Client: How does a binder grip a site where greasy side chains sit among backbone groups that need polar partners? The target is the phosphocarrier protein HPr from Eubacteriales.

Target sequence: MYSKQITIQNKSGLHARPAADFVSQAGKFKSQIGIQRVGEESKADGKSIIMLLALGLAQGEEVILSADGEDEKEAVETLAEVLANCRT

Starting minibinder, 83 residues: SRLSFARDFLRGEPGVSPRTINAMMEVIEKNADRIIRAVRRGEGVDEIFMEVLDEVEEIVPDLSDPALRALALAFLEIQKELQ

A model of the two together, with the target as the first chain:
């Protein structure tokens, strides 16, 4: 398992497109992908658009992005960039 | 209707206007057969969710983060209630 803490830089703007883009990219990796808000116990499946949006991630929130699998490091590094470069 | 209970969960999320809730329920009910069938078969509903969201955005542009969360939470509850 490999993990990284990311701060959401989400402003106003695009609807669910950044989340849909994240889920699309996450689906390309073989690893299990998890996202959880720092301070929360439950982890959302990063390959599920419904679970991701249910988290309700807002600008300035801290999340832990994790991956467990053969491509776990590449997955976290790539998806962290997707989250960091998101416009919302 | 078969999915009318979802309205209560949409109302449960603060910061979501009645206009937005009404638009969401209209689209959910329009797609009710597909949603119910997929859930009862144990199939994923992510694709249907995205189609519902796109249709809602045509009615109410620029959905807020609370509105997006409300719709997602409603779909999780639909999955739970219909199993």
């Amino acid at each position: 398992m490999y993990s990284k803490q990311i701060t959401i830089q989400n402003k106003s703007g695009l609807h669910a497109r950044p989340a849909a883009d994240f889920v699309s990219q996450a689906g390309k990796f073989k690893s299990q992908i998890g996202i959880q808000r720092v301070g929360e116990e439950s982890k959302a499946d990063g390959k599920s658009i419904i679970m991701l949006l249910a988290l309700g991630l807002a600008q300035g929130e801290e999340v832990i992005l994790s991956a467990d699998g053969e491509d776990e490091k590449e997955a976290v590094e790539t998806l962290a960039e997707v989250l960091a470069n998101c416009r919302t | 209707s078969r999915l009318s209970f979802a309205r209560d969960f949409l109302r449960g999320e603060p910061g979501v206007s009645p206009r937005t809730i009404n638009a969401m329920m209209e689209v959910i009910e329009k797609n009710a057969d597909r949603i119910i069938r997929a859930v009862r078969r144990g199939e994923g509903v992510d694709e249907i969710f995205m189609e519902v969201l796109d249709e809602v955005e045509e009615i109410v542009p620029d959905l807020s983060d609370p509105a997006l969360r409300a719709l997602a939470l409603a779909f999780l509850e639909i999955q739970k209630e219909l199993q």

Consultant: It has to cover the nonpolar surface without stranding those polar groups. Binder helices 3 and 4 lie against the target's helical I49, I50, L53 and A54, with target loop residues H15 and G56 alongside. Every structure and binding effect here is computed, not measured.

Client: Suppose someone swaps F to I at position 49 and E to K at position 57. Is that an upgrade?

Consultant: No, a large predicted downgrade, so the start remains the current lead. On helix 3, binder F49 covers target I49, I50 and L53, whereas isoleucine reaches only I50. Position 57 has no steady contact either way, making the lost ring the likelier cause, though the edits aren't separated.

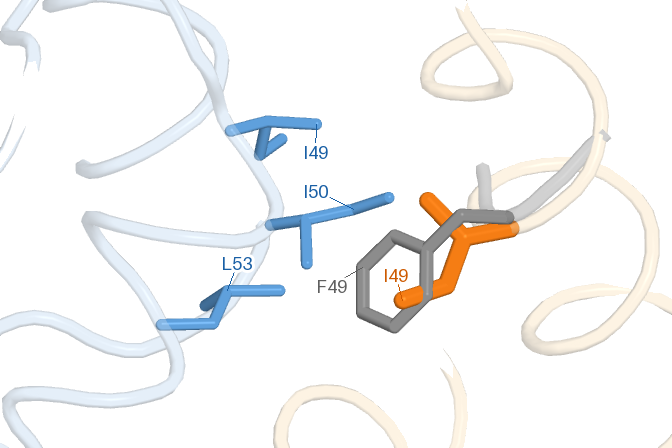
F to I at position 49, with the old side chain gray, the new one orange, and target I49, I50 and L53 blue. These views use one predicted model apiece and draw its polar contacts as dashes; a bond that most other predictions lack is treated as absent in the text.

Client: How does D to H at position 46 fare against the current lead?

Consultant: It fares worse in the prediction. Aspartate, on helix 3, hydrogen-bonds to the backbone of target I49 and touches I49 and I50. Histidine keeps only the I49 packing, perhaps because its ring fits poorly against that backbone.

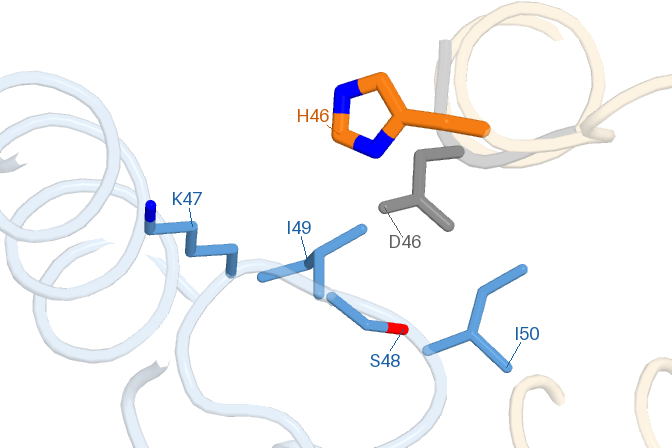
D to H at position 46, beside target I49 and I50.

Client: Does D to N at position 46, with L to I at position 68, compromise recognition?

Consultant: No, predicted recognition improves, and both edits carry forward. Asparagine, which can donate as well as accept hydrogen bonds, engages the backbones of target K47 and I49. On helix 4, residue 68 shifts from target H15 to L53, while binder L63 loses its backbone bond to H15. Either edit could supply the gain.

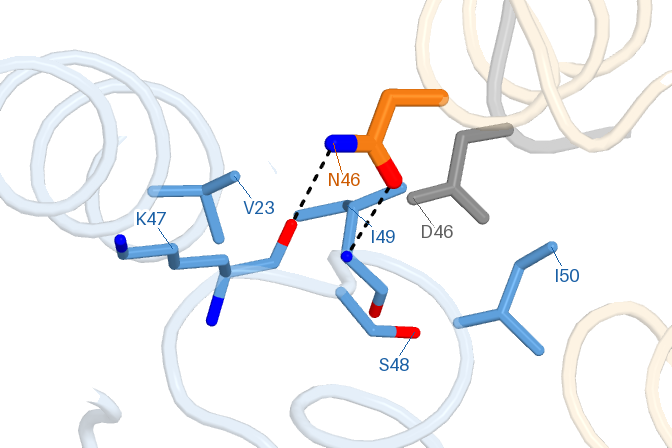
D to N at position 46, beside target K47, I49 and I50.

Client: Would F to L at position 49 bind weaker or stronger?

Consultant: Far weaker, the prediction says. Leucine keeps target I49 and I50 but misses L53, and binder A72 loses target I50. Being hydrophobic is apparently not enough here.

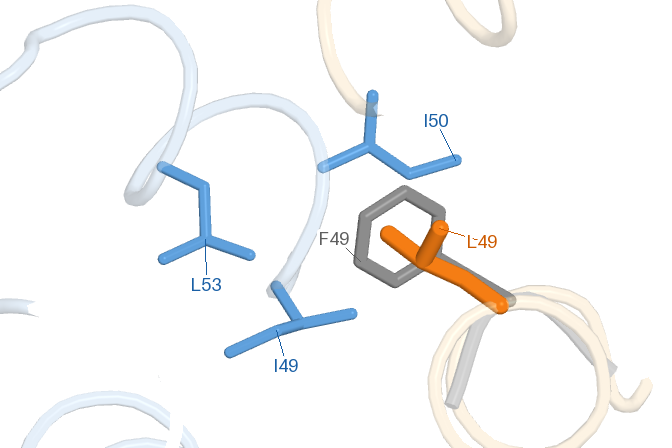
F to L at position 49, facing target I49, I50 and L53.

Client: What verdict would you give F to M at position 49 with R to K at position 69?

Consultant: Neutral; modelled binding is flat, so neither is kept. Lysine, on helix 4, still touches target A54 but lacks arginine's bond to its backbone. Methionine misses target L53 just as leucine does, so the contacts don't explain why this pair is tolerated.

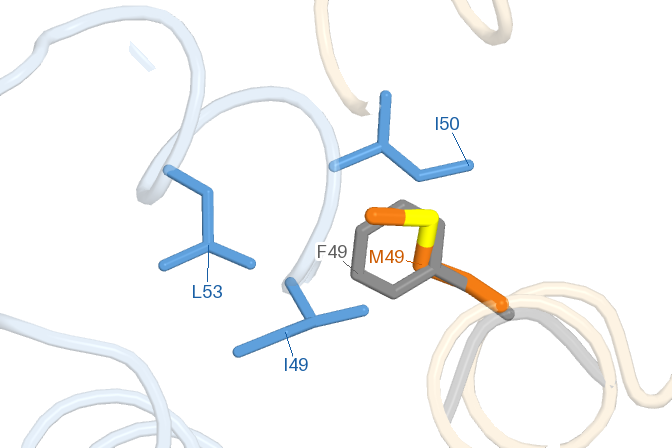
F to M at position 49, facing target I49, I50 and L53.

Client: Which direction does binding move with D to L at position 65?

Consultant: Upward, as predicted binding goes, and the edit joins the current lead. Aspartate, on helix 4, only grazes target S12 and H15; leucine settles against H15, G56 and A58. Covering these loops with a nonpolar side chain plausibly helps, even though binder N46's hydrogen bonds drop out.

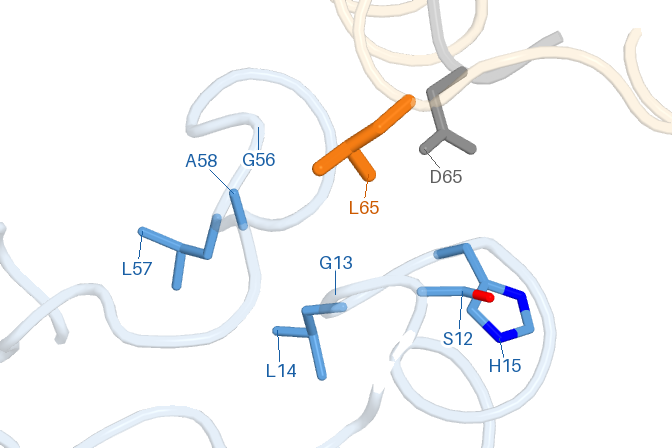
D to L at position 65, near target H15, G56 and A58.

Client: Would L to W at position 53 be an upgrade?

Consultant: No, a steep computed downgrade. This helix 3 leucine just brushes target A16 and L53, while tryptophan presses on both. Its bulk may strain the fit, but the contacts alone don't explain the drop.

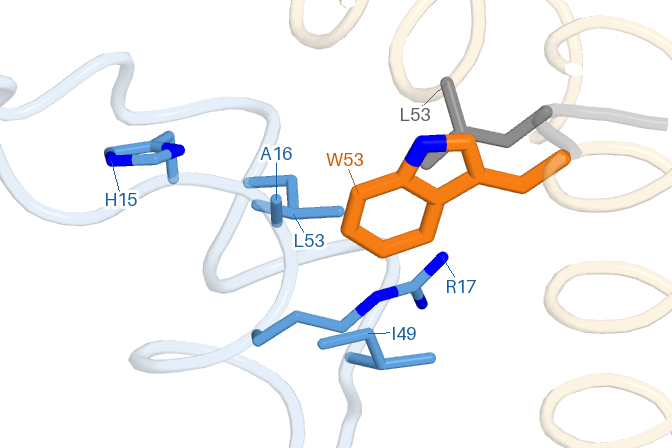
L to W at position 53, near target A16 and L53.

Client: How does F to Y at position 75 fare?

Consultant: About equally in predicted binding, so phenylalanine stays. Either ring reaches from helix 4 to target I50, and the hydroxyl finds no target partner.

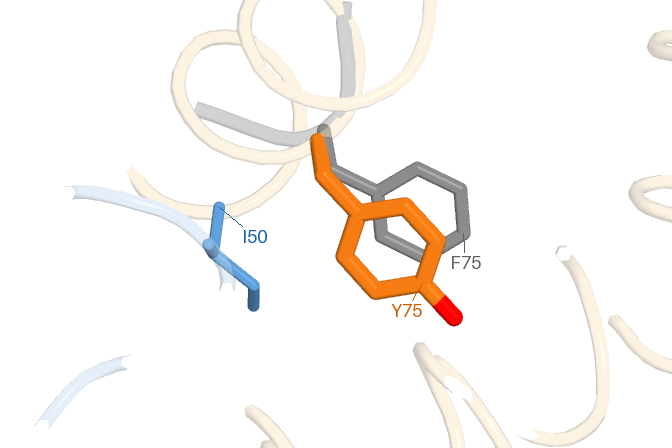
F to Y at position 75, beside target I50.

Client: Does I to L at position 68 compromise recognition?

Consultant: No, modelled recognition is unaffected, and isoleucine stays. Leucine trades target L53 for H15 and A16. Since reverting costs nothing evident, asparagine probably accounts for the earlier paired gain.

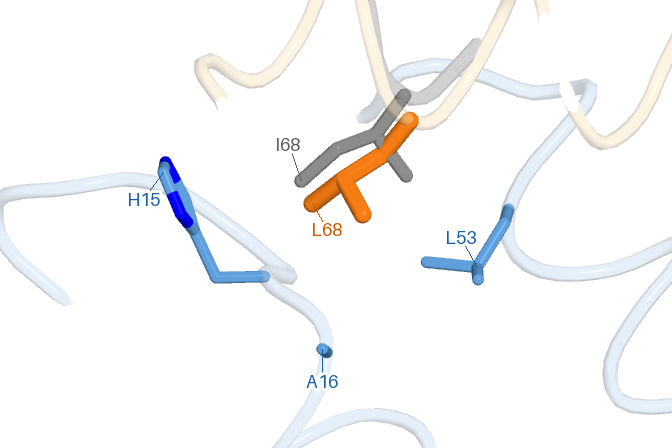
I to L at position 68, near target H15, A16 and L53.

Client: Would L to M at position 65 bind weaker or stronger?

Consultant: Probably neither; the predictions are roughly equal, and leucine stays. Methionine keeps target H15 and G56 and exchanges A58 for L14, suggesting that either nonpolar chain can cover these loops.

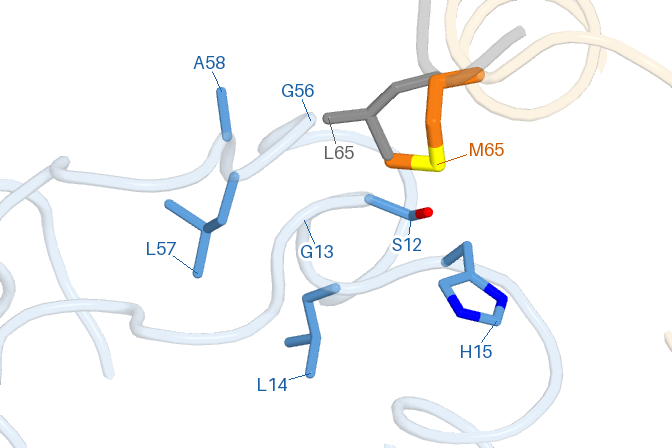
L to M at position 65, near target L14, H15, G56 and A58.

Client: What's your verdict on L to S at position 65 with R to E at position 69?

Consultant: Unfavourable; predicted binding goes down. Little serine gives up leucine's loop contacts, and glutamate keeps target G56 but loses both packing and hydrogen bonding at A54. Either loss could matter.

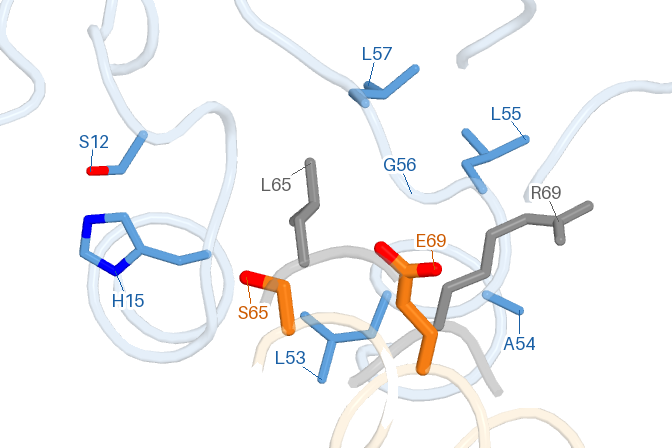
L to S at position 65 and R to E at position 69, near target H15, A54 and G56.

Client: Which way does binding move with A to E at position 32?

Consultant: Nowhere; it is expected to stay flat, and alanine remains. Neither side chain at this helix 2 position makes lasting contact with the target.

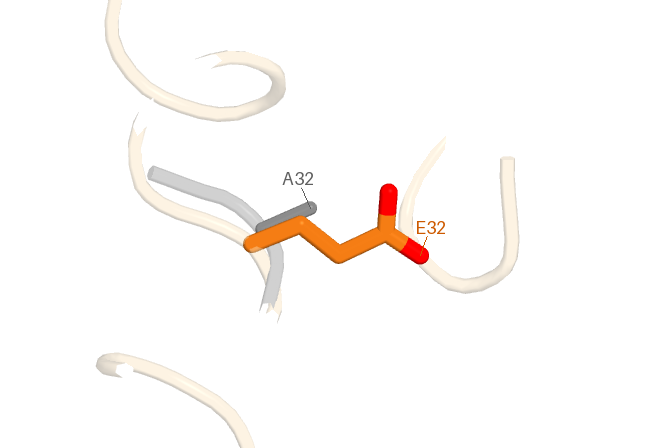
A to E at position 32, with no target residue close enough to draw.

Client: Suppose someone swaps R to I at position 69. An upgrade?

Consultant: No, a large predicted downgrade. Isoleucine touches target G56 but loses A54 entirely, and binder L65 slips off target G56 and A58. A short, branched chain seems a poor substitute for a long one with a positive tip.

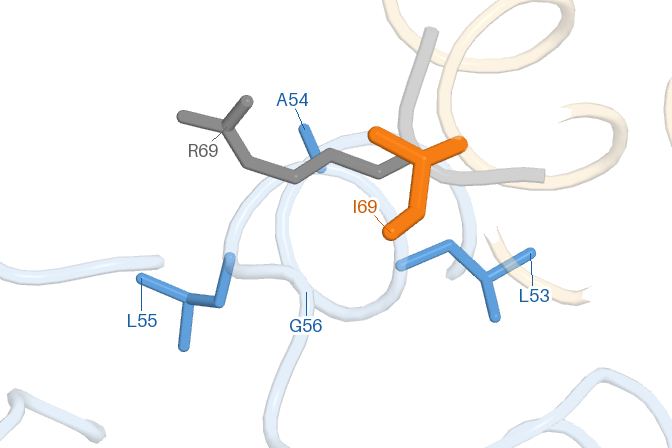
R to I at position 69, near target A54 and G56.

Client: How does F to W at position 49 fare, together with R to S at position 69?

Consultant: Far worse, by prediction. One side chain grows and the other shrinks, but the modelled complex is too uncertain to read contacts or divide the blame.

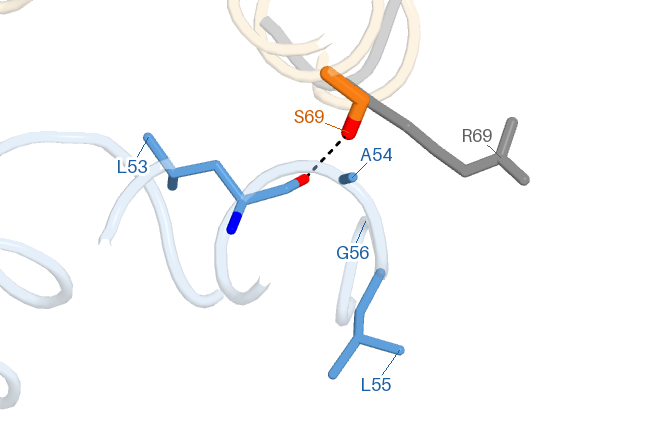
R to S at position 69, with target L53, A54 and G56.

Client: Does N to Y at position 46 compromise recognition?

Consultant: Yes, predicted recognition suffers badly. Both residues touch target I49, so the contacts offer no explanation. Taken with histidine, the result suggests that rings suit this spot poorly.

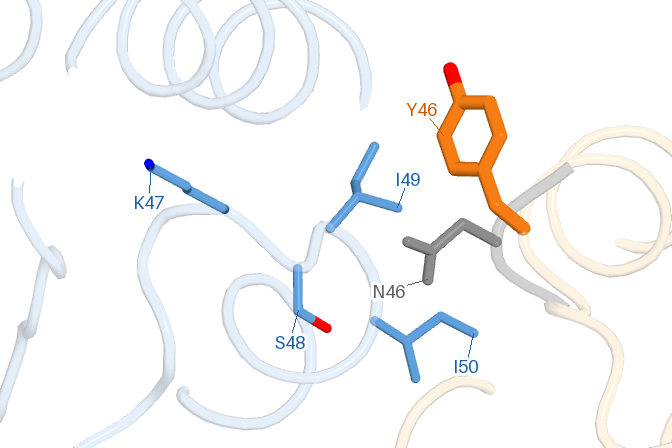
N to Y at position 46, beside target K47, S48 and I49.

Client: Would R to L at position 69 with A to V at position 72 bind weaker or stronger?

Consultant: Much weaker, as modelled. Leucine only skims target A54, without a hydrogen bond, and binder L65 loses its loop contacts. Valine, on helix 4, keeps alanine's contacts with target I50, L53 and A54. It might wedge the surfaces apart, but its effect isn't isolated.

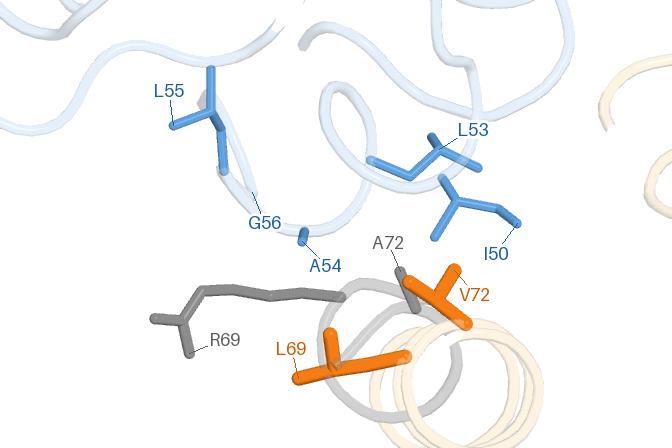
R to L at position 69 and A to V at position 72, near target I50, L53 and A54.

Client: What verdict goes to R to W at position 69 with L to W at position 73?

Consultant: Unfavourable; computed binding falls. Residue 69 loses target A54, while residue 73, a helical turn along, keeps touching A54 and takes over bonding to its backbone. That apparently doesn't compensate, and binder L65 and A72 also lose some packing.

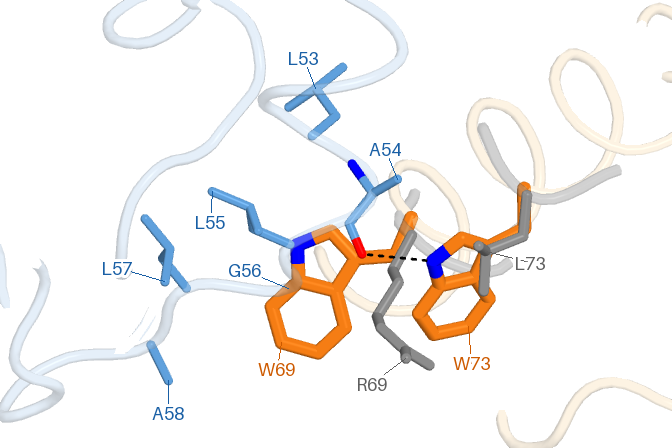
R to W at position 69 and L to W at position 73, near target A54 and G56.

Client: Which direction does binding move with L to K at position 76?

Consultant: Nowhere much in the prediction, so leucine stays. Both reach target I50 from helix 4, lysine presumably using its hydrocarbon stem.

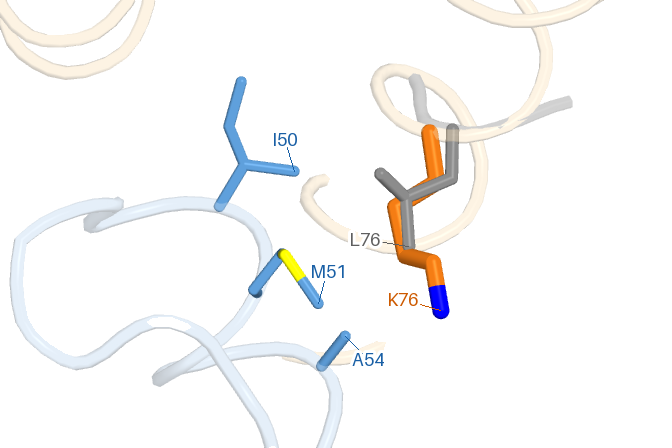
L to K at position 76, near target I50, M51 and A54.

Client: Suppose someone swaps V to Q at position 45. Is that an upgrade?

Consultant: Yes, a predicted upgrade, and it is kept. Either residue, on helix 3, only grazes target I50. Binder N46 regains its bonds to the target K47 and I49 backbones, but these also return in neutral and poorer variants, so the contacts leave the gain unexplained.

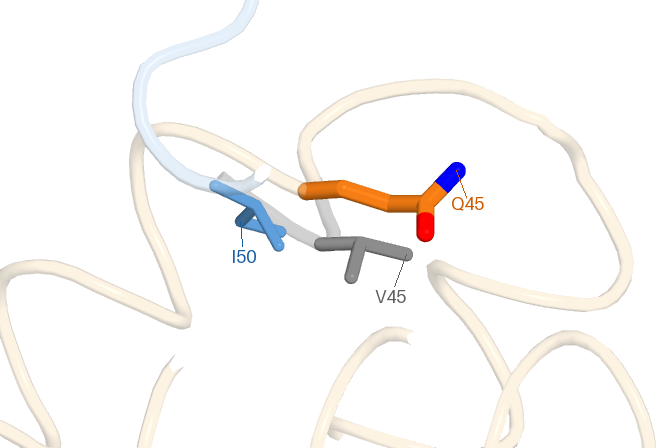
V to Q at position 45, beside target I50.

Client: Which design comes out best overall?

Consultant: The one combining V to Q at position 45, D to N at position 46, D to L at position 65 and L to I at position 68. It is predicted to bind far better than the start, with a confidently modelled interface.

Its sequence: SRLSFARDFLRGEPGVSPRTINAMMEVIEKNADRIIRAVRRGEGQNEIFMEVLDEVEEIVPDLSLPAIRALALAFLEIQKELQ

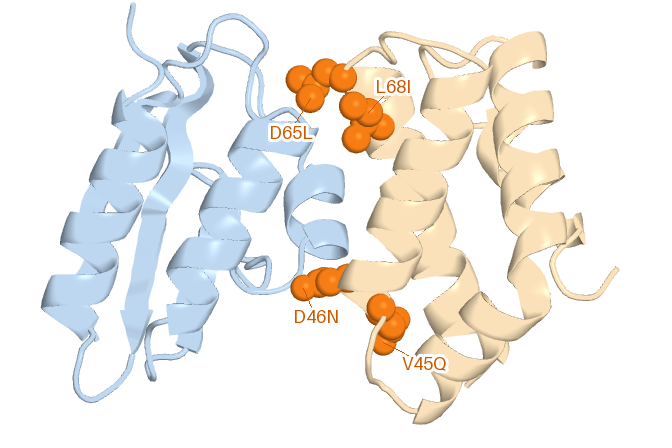
The final complex, with the target pale blue, the binder pale orange, and side chains that differ from the start as orange spheres.

Client: So what does this target want from a binder?

Consultant: The predictions favour nonpolar cover over target I49, I50, L53 and A54, flanked by partners for the backbone. Binder F49 and A72 sit centrally, supported by M50, I68, L73, F75 and L76. Phenylalanine is the safest choice at 49, with methionine tolerated in one pairing. Position 46 prefers a compact polar residue, asparagine especially, and 65 prefers leucine or methionine against the target loops. Position 69 favours arginine or perhaps lysine, despite the like charge of target R37 nearby. Glutamine helps at 45 for unclear reasons, while 68, 75 and 76 allow some variation.

The predictions argue against rings at binder position 46, leucine and probably isoleucine at 49, tryptophan at 53, and giving up the long, positive side chain at 69.